Q: What surface does this nanobody cover on its target, dTDP-4-dehydrorhamnose 3,5-epimerase?

The target sequence is: MTDKFRKIPTDLDGVTLIEPVVLSDGRGFFFESYNKREFEKIGIYTEYVQDNHSASEKGVIRGLHFQKKHPQEKLVRVVRGSIFDVVVDLRSNSPGFGRSAGVTLSAAGATIHIPAGFAHGFLALEENTHVLYKTSEFYYPEHDAGILWNDPQLKIHWPLEEYGIQKPIVSEKDRQLPRLSEIEPPFTFGGNQP

The starting nanobody is: EVQLVESGGGVVQPGGSLRLSCAASGFVFFSNIMYWYRQAAGIERELIASIDIFGDTNYVKSVKGRFTISRDNSENTMYLQMNSLRAEDTGLYYCATFPQRYALNPPSLHWGQGTLVTVSS

This is the structural model for those sequences.
């Protein structure tokens, strides 16, 4: 088999998983986590300009974040531990507007491809969880924005009990984010203009 | 078919040792975090130890320093070395994992059948 990546659709338009071929032996494993030529074969032509790396304790929730101007397409993967990754469609007139999807990701596993126009966050499911992600646009703190992680309208089931997490750890900033109903939809489906 | 098969349980005296094994098949073992749970009578299963794909381990306080989790990726096998056993360690011991490399909903653990450990004099 010459294909190095398999694209797996999700319930949300444009959000896909990318499963690599992982080679292993007694010393460990190897896989290509990103390969421009191979990603182009599965329809991903994006130039990624920035890599970000986070480390989180078990039970930390980060998000749900987006950048209002210079919106970011993301490739998100776990390099150690595991996460429950959540995306929310923020594109007005999208068939998925206001809908969420959650995906469990682990080290040496799938990457999630998130188009621009989505809010993004995650729950760290294991101690010492490391997430590496590529973005299509640089960080502009004046455009950093978000929606509340536990907004009931989003109907996100965070697997807290399943992982023995009594109370998630959420930054003060993230706890004060607005609900979706309290913001102007920041993006328009099919328009793609800032 | 995903299978997790525990073995190595038995009856031991307080202060004794046992080594549990979990033989795994039907999923990509090296890329999965593996867990040991235990269940005493009348109590919910509790996570006691985990080992990630890099061999890094985590333990609950009640077993830390006495139990050692390890894995052998060439044999698709996880182990739990249990030393200095106490009466309260009596219970059914399960290995567990999330065998899916991704899940679109919160995943559920896949469990073995369990192996019984009895610590009694």
């Amino acid at each position: 088999m010459t294909d190095k990546f398999r694209k797996i659709p999700t319930d949300l338009d444009g959000v896909t998983l990318i499963e690599p071929v992982v080679l292993s032996d007694g010393r460990g494993f190897f896989f290509e986590s990103y390969n421009k030529r191979e990603f182009e074969k599965i329809g991903i032509y994006t130039e990624y300009v920035q890599d970000n790396h986070s480390a989180s304790e078990k039970g930390v929730i980060r998000g749900l974040h987006f950048q209002k101007k210079h919106p970011q397409e993301k490739l998100v993967r776990v390099v150690r531990g595991s996460i429950f990754d959540v995306v929310v469609d923020l594109r007005s007139n999208s068939p998925g507007f206001g809908r969420s999807a959650g995906v469990t990701l682990s080290a040496a596993g799938a990457t999630i491809h998130i188009p621009a126009g989505f809010a993004h966050g995650f729950l760290a499911l294991e101690e010492n969880t490391h997430v590496l992600y590529k973005t299509s646009e640089f960080y502009y703190p004046e455009h950093d924005a978000g929606i509340l992680w536990n907004d009931p309208q989003l109907k996100i089931h965070w697997p807290l009990e399943e992982y023995g997490i009594q109370k998630p750890i959420v930054s003060e900033k993230d706890r004060q984010l607005p609900r979706l109903s309290e913001i102007e939809p920041p993006f328009t489906f099919g328009g793609n203009q800032p | 078919e995903v299978q997790l098969v525990e073995s190595g349980g038995g009856v031991v005296q307080p202060g004794g040792s046992l080594r549990l094994s979990c033989a795994a098949s039907g999923f990509v073992f090296f890329s999965n975090i593996m867990y040991w749970y235990r269940q005493a009578a009348g109590i919910e299963r509790e996570l006691i130890a985990s080992i990630d794909i890099f061999g890094d381990t985590n333990y609950v306080k009640s077993v830390k320093g006495r139990f050692t989790i390890s894995r052998d990726n060439s044999e698709n096998t996880m182990y739990l070395q249990m030393n200095s056993l106490r009466a309260e360690d009596t219970g059914l011991y399960y290995c567990a994992t999330f065998p899916q490399r991704y899940a679109l909903n919160p995943p559920s653990l896949h469990w073995g059948q369990g192996t019984l450990v009895t610590v009694s004099s």

A: It covers a stretch of beta strands and their neighbouring loops, where nonpolar and charged side chains mix. The structures and every shift in binding are computed, with no measurement to confirm them. Numbering runs sequentially along each chain and follows no antibody scheme. Every swap is in the binder, and each variant is compared with the parent sequence, the best design so far.

Q: In CDR1, Phe30 rests against target Val22, Ser24 and Phe29. If the Phe30→Arg variant were built, would it beat the parent sequence at binding?

A: Probably not; it is predicted to fall short. It has no reliable modelled placement, so its contacts are unknown. In this setting, a charged side chain may be a poor substitute for a ring lying against mostly nonpolar neighbours.

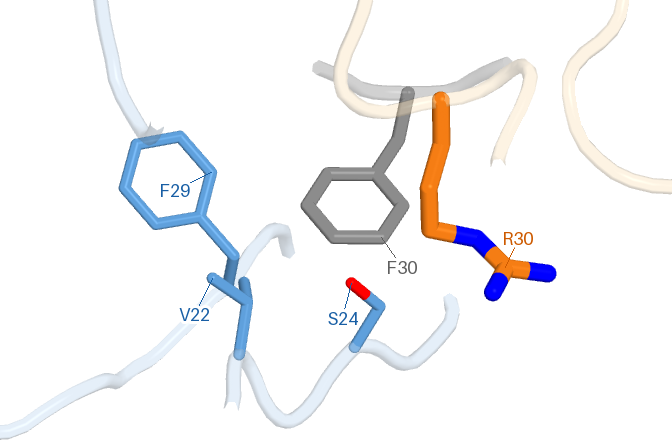
Phe30→Arg is shown with the old side chain gray, the new one orange, and target Val22, Ser24 and Phe29 blue. Throughout, dashed lines are the polar contacts of just the one model drawn; the description keeps to bonds found in a majority of the models.

Q: In CDR3, Arg101 forms a salt bridge with target Glu19 and hydrogen-bonds to target Ala108's backbone, while Ala103 pairs backbone to backbone with target Thr104. Does Arg101→Trp with Ala103→Lys hold on more tightly?

A: Seemingly not; the predicted grip loosens, and the bound arrangement is uncertain. Losing the salt bridge is a plausible cost, but the effects of the swaps can't be separated.

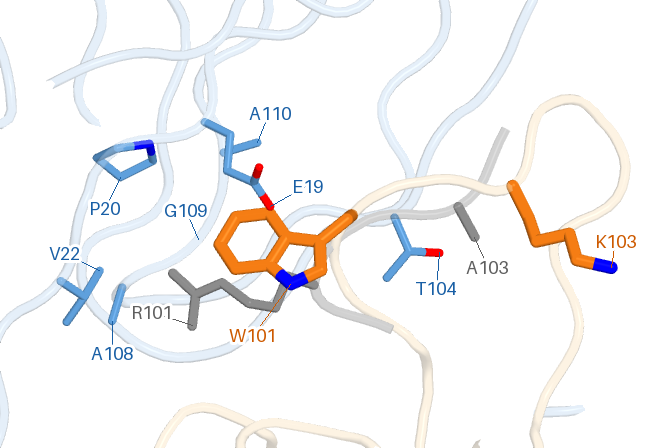
Arg101→Trp and Ala103→Lys appear near target Glu19, Thr104 and Ala108.

Q: Asn105 in CDR3 only grazes target Phe84, Gly102 and Thr104. Does binding get worse or better with Asn105→Asp?

A: Most likely neither, as modelled. The aspartate just brushes target Gly102. A side chain so lightly engaged can apparently take on a charge with little consequence, and the parent sequence stays.

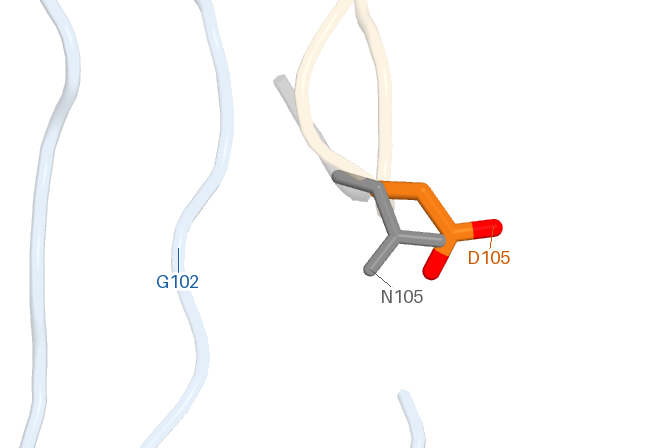
Asn105→Asp is drawn beside target Gly102.

Q: Is binding worse or better with Arg101→Phe alone, replacing the partner of target Glu19 and Ala108?

A: Worse, by prediction. No dependable structure emerges, but this swap does isolate the position. Phenylalanine has neither a positive charge nor side-chain hydrogen-bond donors, which suggests that arginine's polar contacts matter.

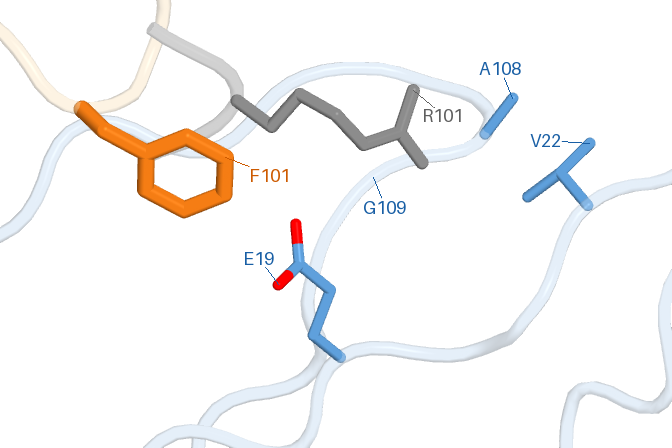
Arg101→Phe is laid onto the parent's pose, near target Glu19, Val22 and Ala108.

Q: Leu104 in CDR3 leans on target Thr10. Would a Leu104→Tyr variant outdo the parent sequence?

A: Probably not; they'd be even. The ring keeps target Thr10 and adds Val103, but binder Ile33, Tyr35 and Asn58 lose their packing against target Gly81, Glu126 and Glu127, respectively. Gain and loss may cancel, and leucine stays.

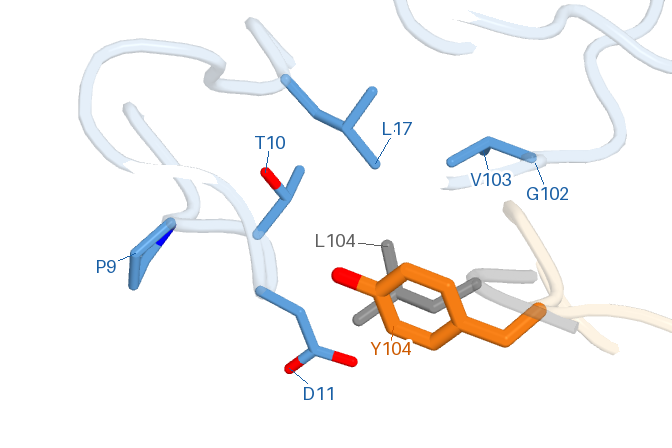
Leu104→Tyr is shown among target Thr10, Leu17 and Val103.

Q: Ala103 meets target Thr104 through its backbone. Does the Ala103→Ile variant grip more tightly?

A: Seemingly not; its computed hold weakens, and its placement is unresolved. Isoleucine branches right beside the main chain, so it might crowd the close approach that the backbone hydrogen bond requires.

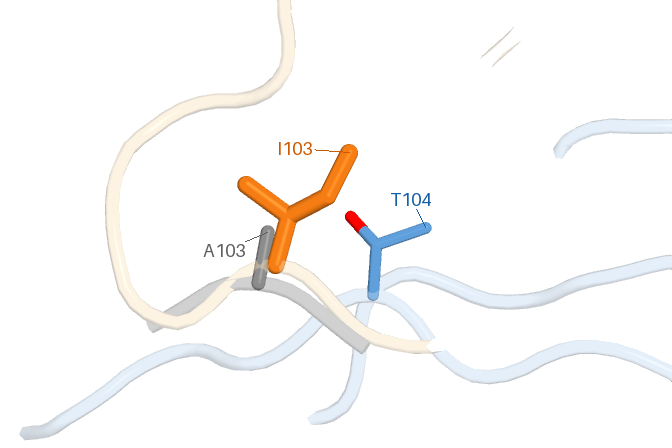
Ala103→Ile is drawn next to target Thr104.

Q: Tyr102 in CDR3 nestles among target Ile8, Leu17 and Ala110. Does binding get worse or better if Tyr102→Arg comes with Ala103→Lys, at the backbone link to target Thr104?

A: Worse, the prediction suggests, with no trustworthy view of the new contacts. That nonpolar patch should suit a ring better than a charge, though neither swap can be blamed alone.

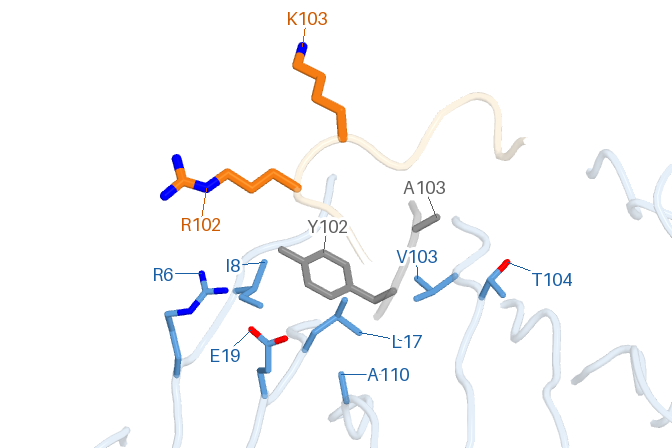
Tyr102→Arg and Ala103→Lys are overlaid on the parent's pose, by target Ile8, Leu17, Thr104 and Ala110.

Q: Back at the ring touching target Val22, Ser24 and Phe29, is binding worse or better with Phe30→Val?

A: Neither; it is predicted to be about unchanged. Valine lies against target Gly28 and Phe29, so a smaller nonpolar group seems enough here. The swap isn't carried forward.

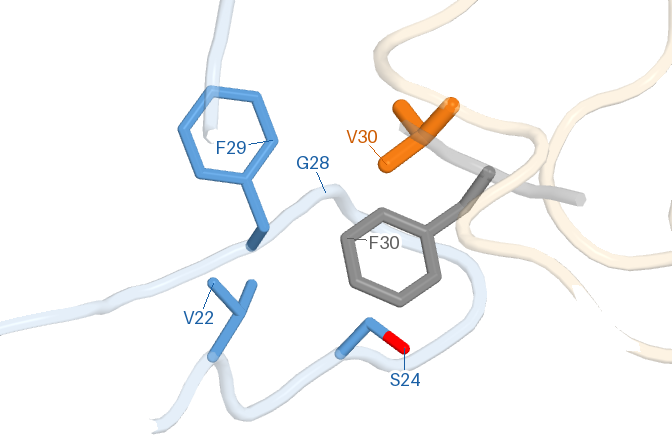
Phe30→Val appears with target Val22, Ser24, Gly28 and Phe29.

Q: Asp56 in CDR2 makes a salt bridge with target Arg80, and Phe98 in CDR3 touches target Tyr163. Is a variant with Asp56→Glu and Phe98→Ile predicted to bind better than the parent sequence?

A: No; it would probably do worse, and how it sits is unclear. Both swaps keep the general chemistry but change shape. A longer acid could misalign the salt bridge, or isoleucine could fit the tyrosine less well.

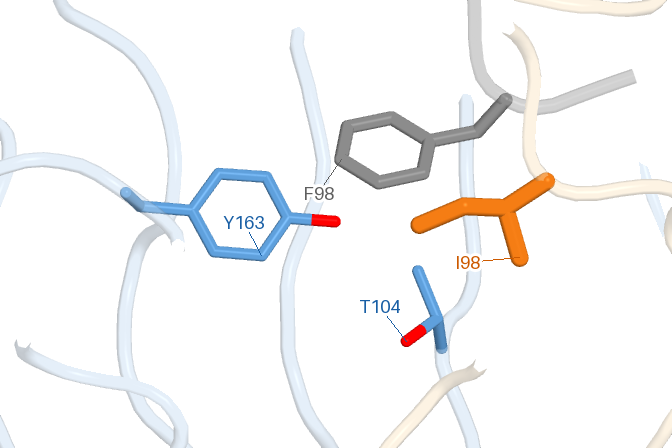
Phe98→Ile is shown near target Thr104 and Tyr163.

Q: Ser31 in CDR1 hardly reaches target Ser106, Ala107 and Ala108. Does the Ser31→Leu variant hold on more tightly?

A: Seemingly yes, as modelled, and it becomes the parent sequence. Leucine settles against target Val22, which binder Phe30 gives up. Elsewhere, binder Tyr35 and Leu47 gain contact with target Tyr163, and binder Phe98 with target Thr104. The likely benefit is nonpolar packing from a position that was nearly idle.

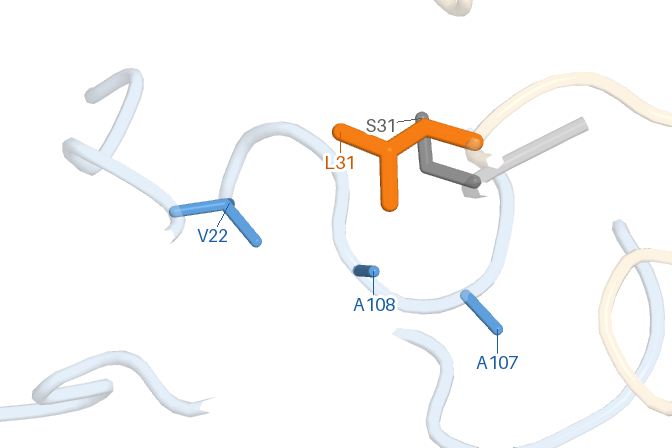
Ser31→Leu is drawn with target Val22, Ala107 and Ala108.

Q: With Leu31 on target Val22 and Ala103 bonded to target Thr104, does Leu31→Trp plus Ala103→Gln make predicted binding worse or better?

A: Worse, most likely. The complex can't be modelled with confidence. Both side chains grow, so crowding is possible at either site.

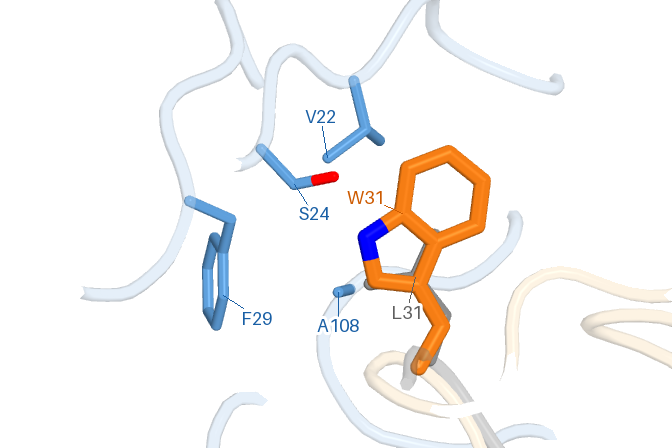
Leu31→Trp appears among target Val22, Ser24, Phe29 and Ala108.

Q: Ile33 in CDR1 lies against target Glu126. Is binding worse or better with Ile33→Leu?

A: Worse, according to the prediction. Leucine touches the same glutamate, so the contacts don't explain the drop.

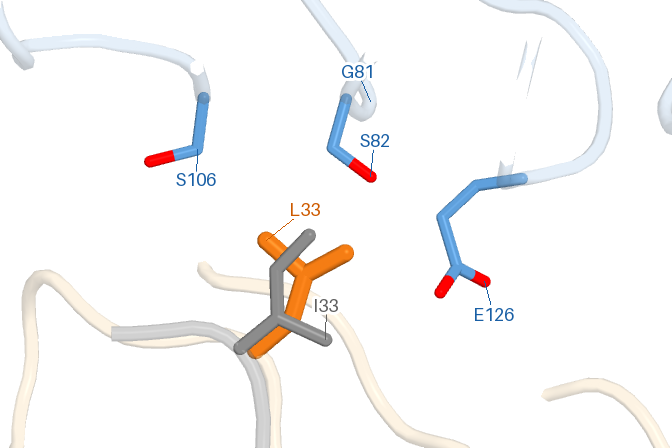
Ile33→Leu is shown by target Gly81, Ser82 and Glu126.

Q: In the current parent sequence, Phe30 touches target Ser24, and Pro106 in CDR3 has no lasting target contact. Would combining Phe30→Arg and Pro106→Leu beat it at binding?

A: Most likely yes, by a large predicted margin, and both swaps are carried forward. Arg30 meets target Ser24 and Gly28 and hydrogen-bonds to target Asp25's backbone. Leu106 reaches target Phe84 and Pro159. Binder Tyr102 gains hydrogen bonds to target Arg6 and Glu19, although some contacts with target Glu162 and Tyr163 go.

Since Phe30→Arg alone fares worse in the starting design, leucine's new nonpolar packing is a tempting explanation. But that swap isn't isolated, and the arginine now has Leu31 beside it, so the credit belongs to the pair.

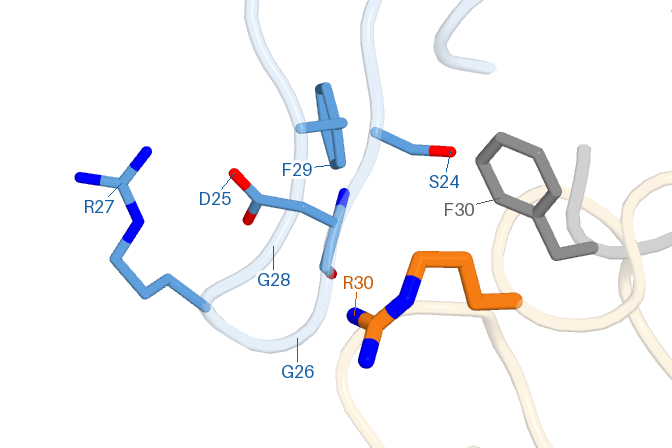
Phe30→Arg is drawn along target Ser24, Asp25, Gly28 and Phe29.

Q: Tyr35 in CDR1 hydrogen-bonds to target Glu126, and Ala103 still pairs with target Thr104. Does Tyr35→Phe with Ala103→Pro tighten the hold?

A: Seemingly not; the predicted grip loosens greatly, leaving no credible placement. Phenylalanine lacks tyrosine's hydroxyl, while proline lacks a backbone NH and restricts the loop. Each could cost a hydrogen bond, but their shares are unknown.

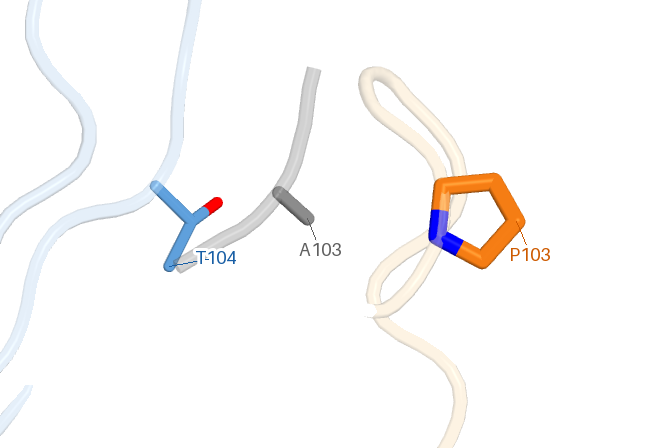
Ala103→Pro is superimposed on the parent's pose beside target Thr104.

Q: Arg101 now hydrogen-bonds to target Ser106 and Ala108, and Leu104 touches target Thr10 and Leu17. Does computed binding get worse or better with Arg101→Asn and Leu104→Phe?

A: Worse, most likely. Phe104 keeps the same partners, while Asn101 bonds to target Ser106 and touches Gly109 but misses Ala108. Binder Tyr102 loses its hydrogen bonds to target Arg6 and Glu19, though contacts with target Glu162 and Tyr163 return. A thinner polar network would fit the other Arg101 variants, but Phe104 may contribute.

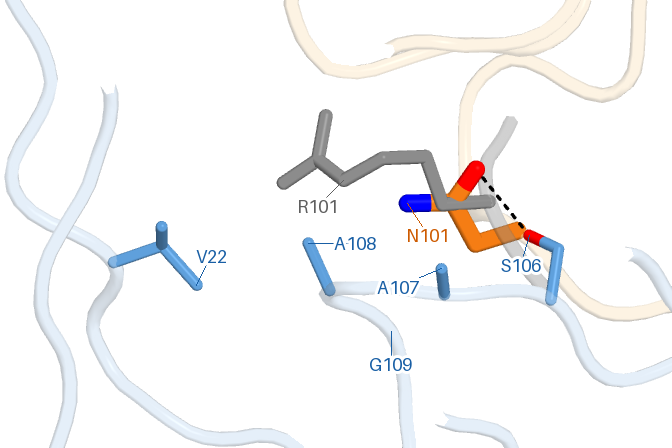
Arg101→Asn appears near target Ser106, Ala108 and Gly109.

Q: Arg30 sits against target Ser24 and Gly28 and bonds to the backbone of target Asp25. Is binding worse or better with Arg30→Tyr?

A: Neither; it is expected to stay similar. Tyrosine hydrogen-bonds to target Ser24 and rests on it and Phe29, while binder Arg101 loses its packing against target Ala108. One mix of polar and nonpolar contact seems to replace another, and arginine stays.

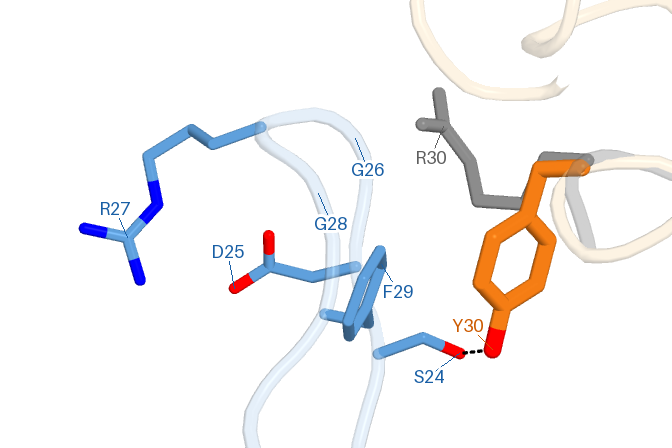
Arg30→Tyr is shown with target Ser24, Asp25, Gly28 and Phe29.

Q: Phe98 touches target Tyr163, and Ala103 has its backbone bond to target Thr104. If a variant with Phe98→Asn and Ala103→Lys were built, would it be expected to bind better than the parent sequence?

A: Most likely yes, and this variant becomes the parent sequence. The binder shifts, with Asn98 only skimming target Thr104 and Tyr163, and Lys103 scarcely reaching target Gly102 and Val103. Binder Arg30, Leu31 and Tyr35 gain packing against target Asp25, Ser24 and Tyr163, respectively, while binder Arg101 loses its hydrogen bonds to target Ser106 and Ala108.

The new residues' own contacts don't explain the gain, which may come from the repositioning. Ala103→Lys also appears in variants predicted to bind less well, so the accompanying sequence seems to matter.

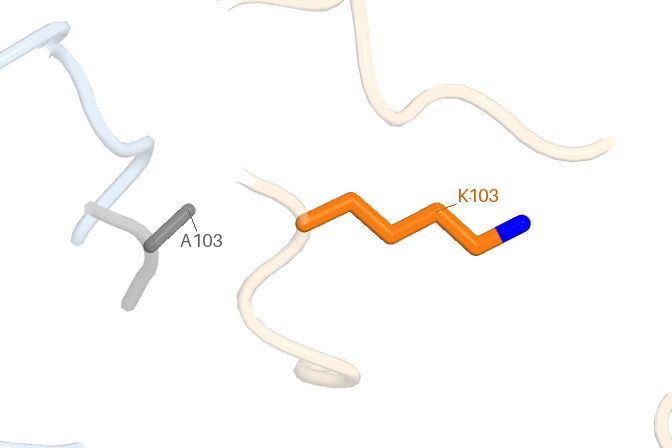
Ala103→Lys is shown with the old binder laid onto the new pose and no target residue close enough to draw.

Q: Asn98 lightly brushes target Thr104 and Tyr163. Tyr102 lies among target Ile8, Leu17, Val103, Leu105 and Ala110, and bonds to that alanine's backbone. Does Asn98→Asp with Tyr102→Arg hold on more tightly?

A: Seemingly not; the computed grip is far looser. Asp98 stays peripheral, while Arg102 keeps only target Ile8. Binder Ile33, Tyr35 and Leu104 also lose some packing. Removing the ring from its nonpolar patch is the likelier cause, consistent with the earlier Tyr102→Arg variant, though neither isolates it.

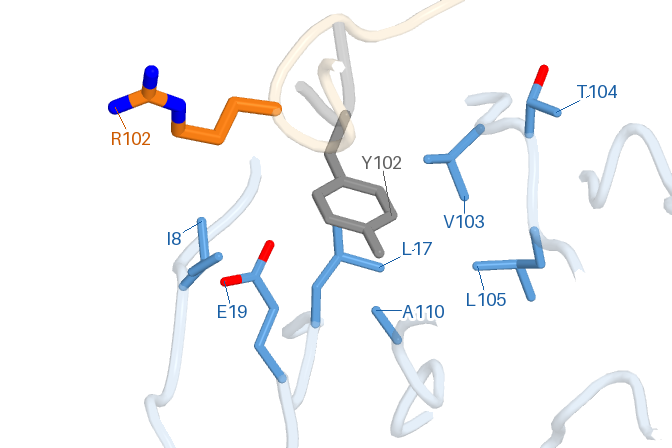
Tyr102→Arg is drawn among target Ile8, Leu17, Val103, Leu105 and Ala110.

Q: Which design ranks best overall?

A: The one carrying Phe30→Arg, Ser31→Leu, Phe98→Asn, Ala103→Lys and Pro106→Leu. It is predicted to bind far better than the start, with a confidently modelled interface.

Its sequence is: EVQLVESGGGVVQPGGSLRLSCAASGFVFRLNIMYWYRQAAGIERELIASIDIFGDTNYVKSVKGRFTISRDNSENTMYLQMNSLRAEDTGLYYCATNPQRYKLNLPSLHWGQGTLVTVSS

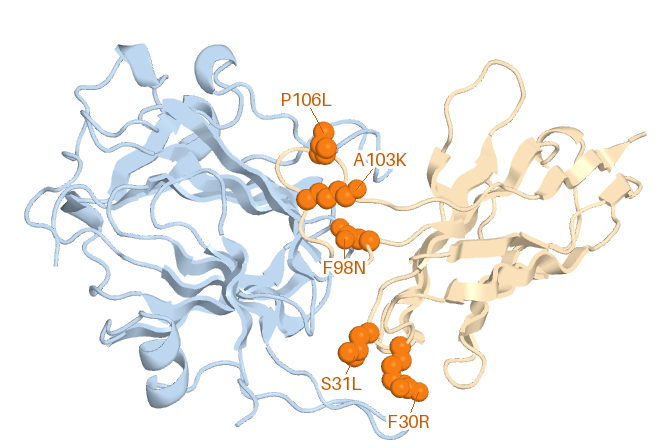
The whole final complex shows the target in pale blue and the binder in pale orange, with side chains that differ from the start as orange spheres.

Q: What does this target want from a binder?

A: In CDR3, the predictions favor an aromatic Tyr102 in the nonpolar patch around target Ile8 and Leu17, with leucine or tyrosine at binder position 104. They prefer arginine at 101, although its contacts vary with the pose. In CDR1, they favor nonpolar Leu31 against target Val22, and Ile33 and hydrogen-bonding Tyr35 at target Glu126. The best design also keeps the CDR2 acids Asp52 and Asp56 at target Arg80, and nonpolar Ile53 and Phe54 against target Phe29.

Binder position 30 accepts several chemistries, depending on its setting. Arg30 with Leu106, and Asn98 with Lys103, are favored as pairs. The single swaps to avoid are Arg101→Phe, Ala103→Ile and even the mild-looking Ile33→Leu. The largest predicted losses come from combinations that put arginine at binder position 102, or that remove Tyr35's hydroxyl while placing proline at 103.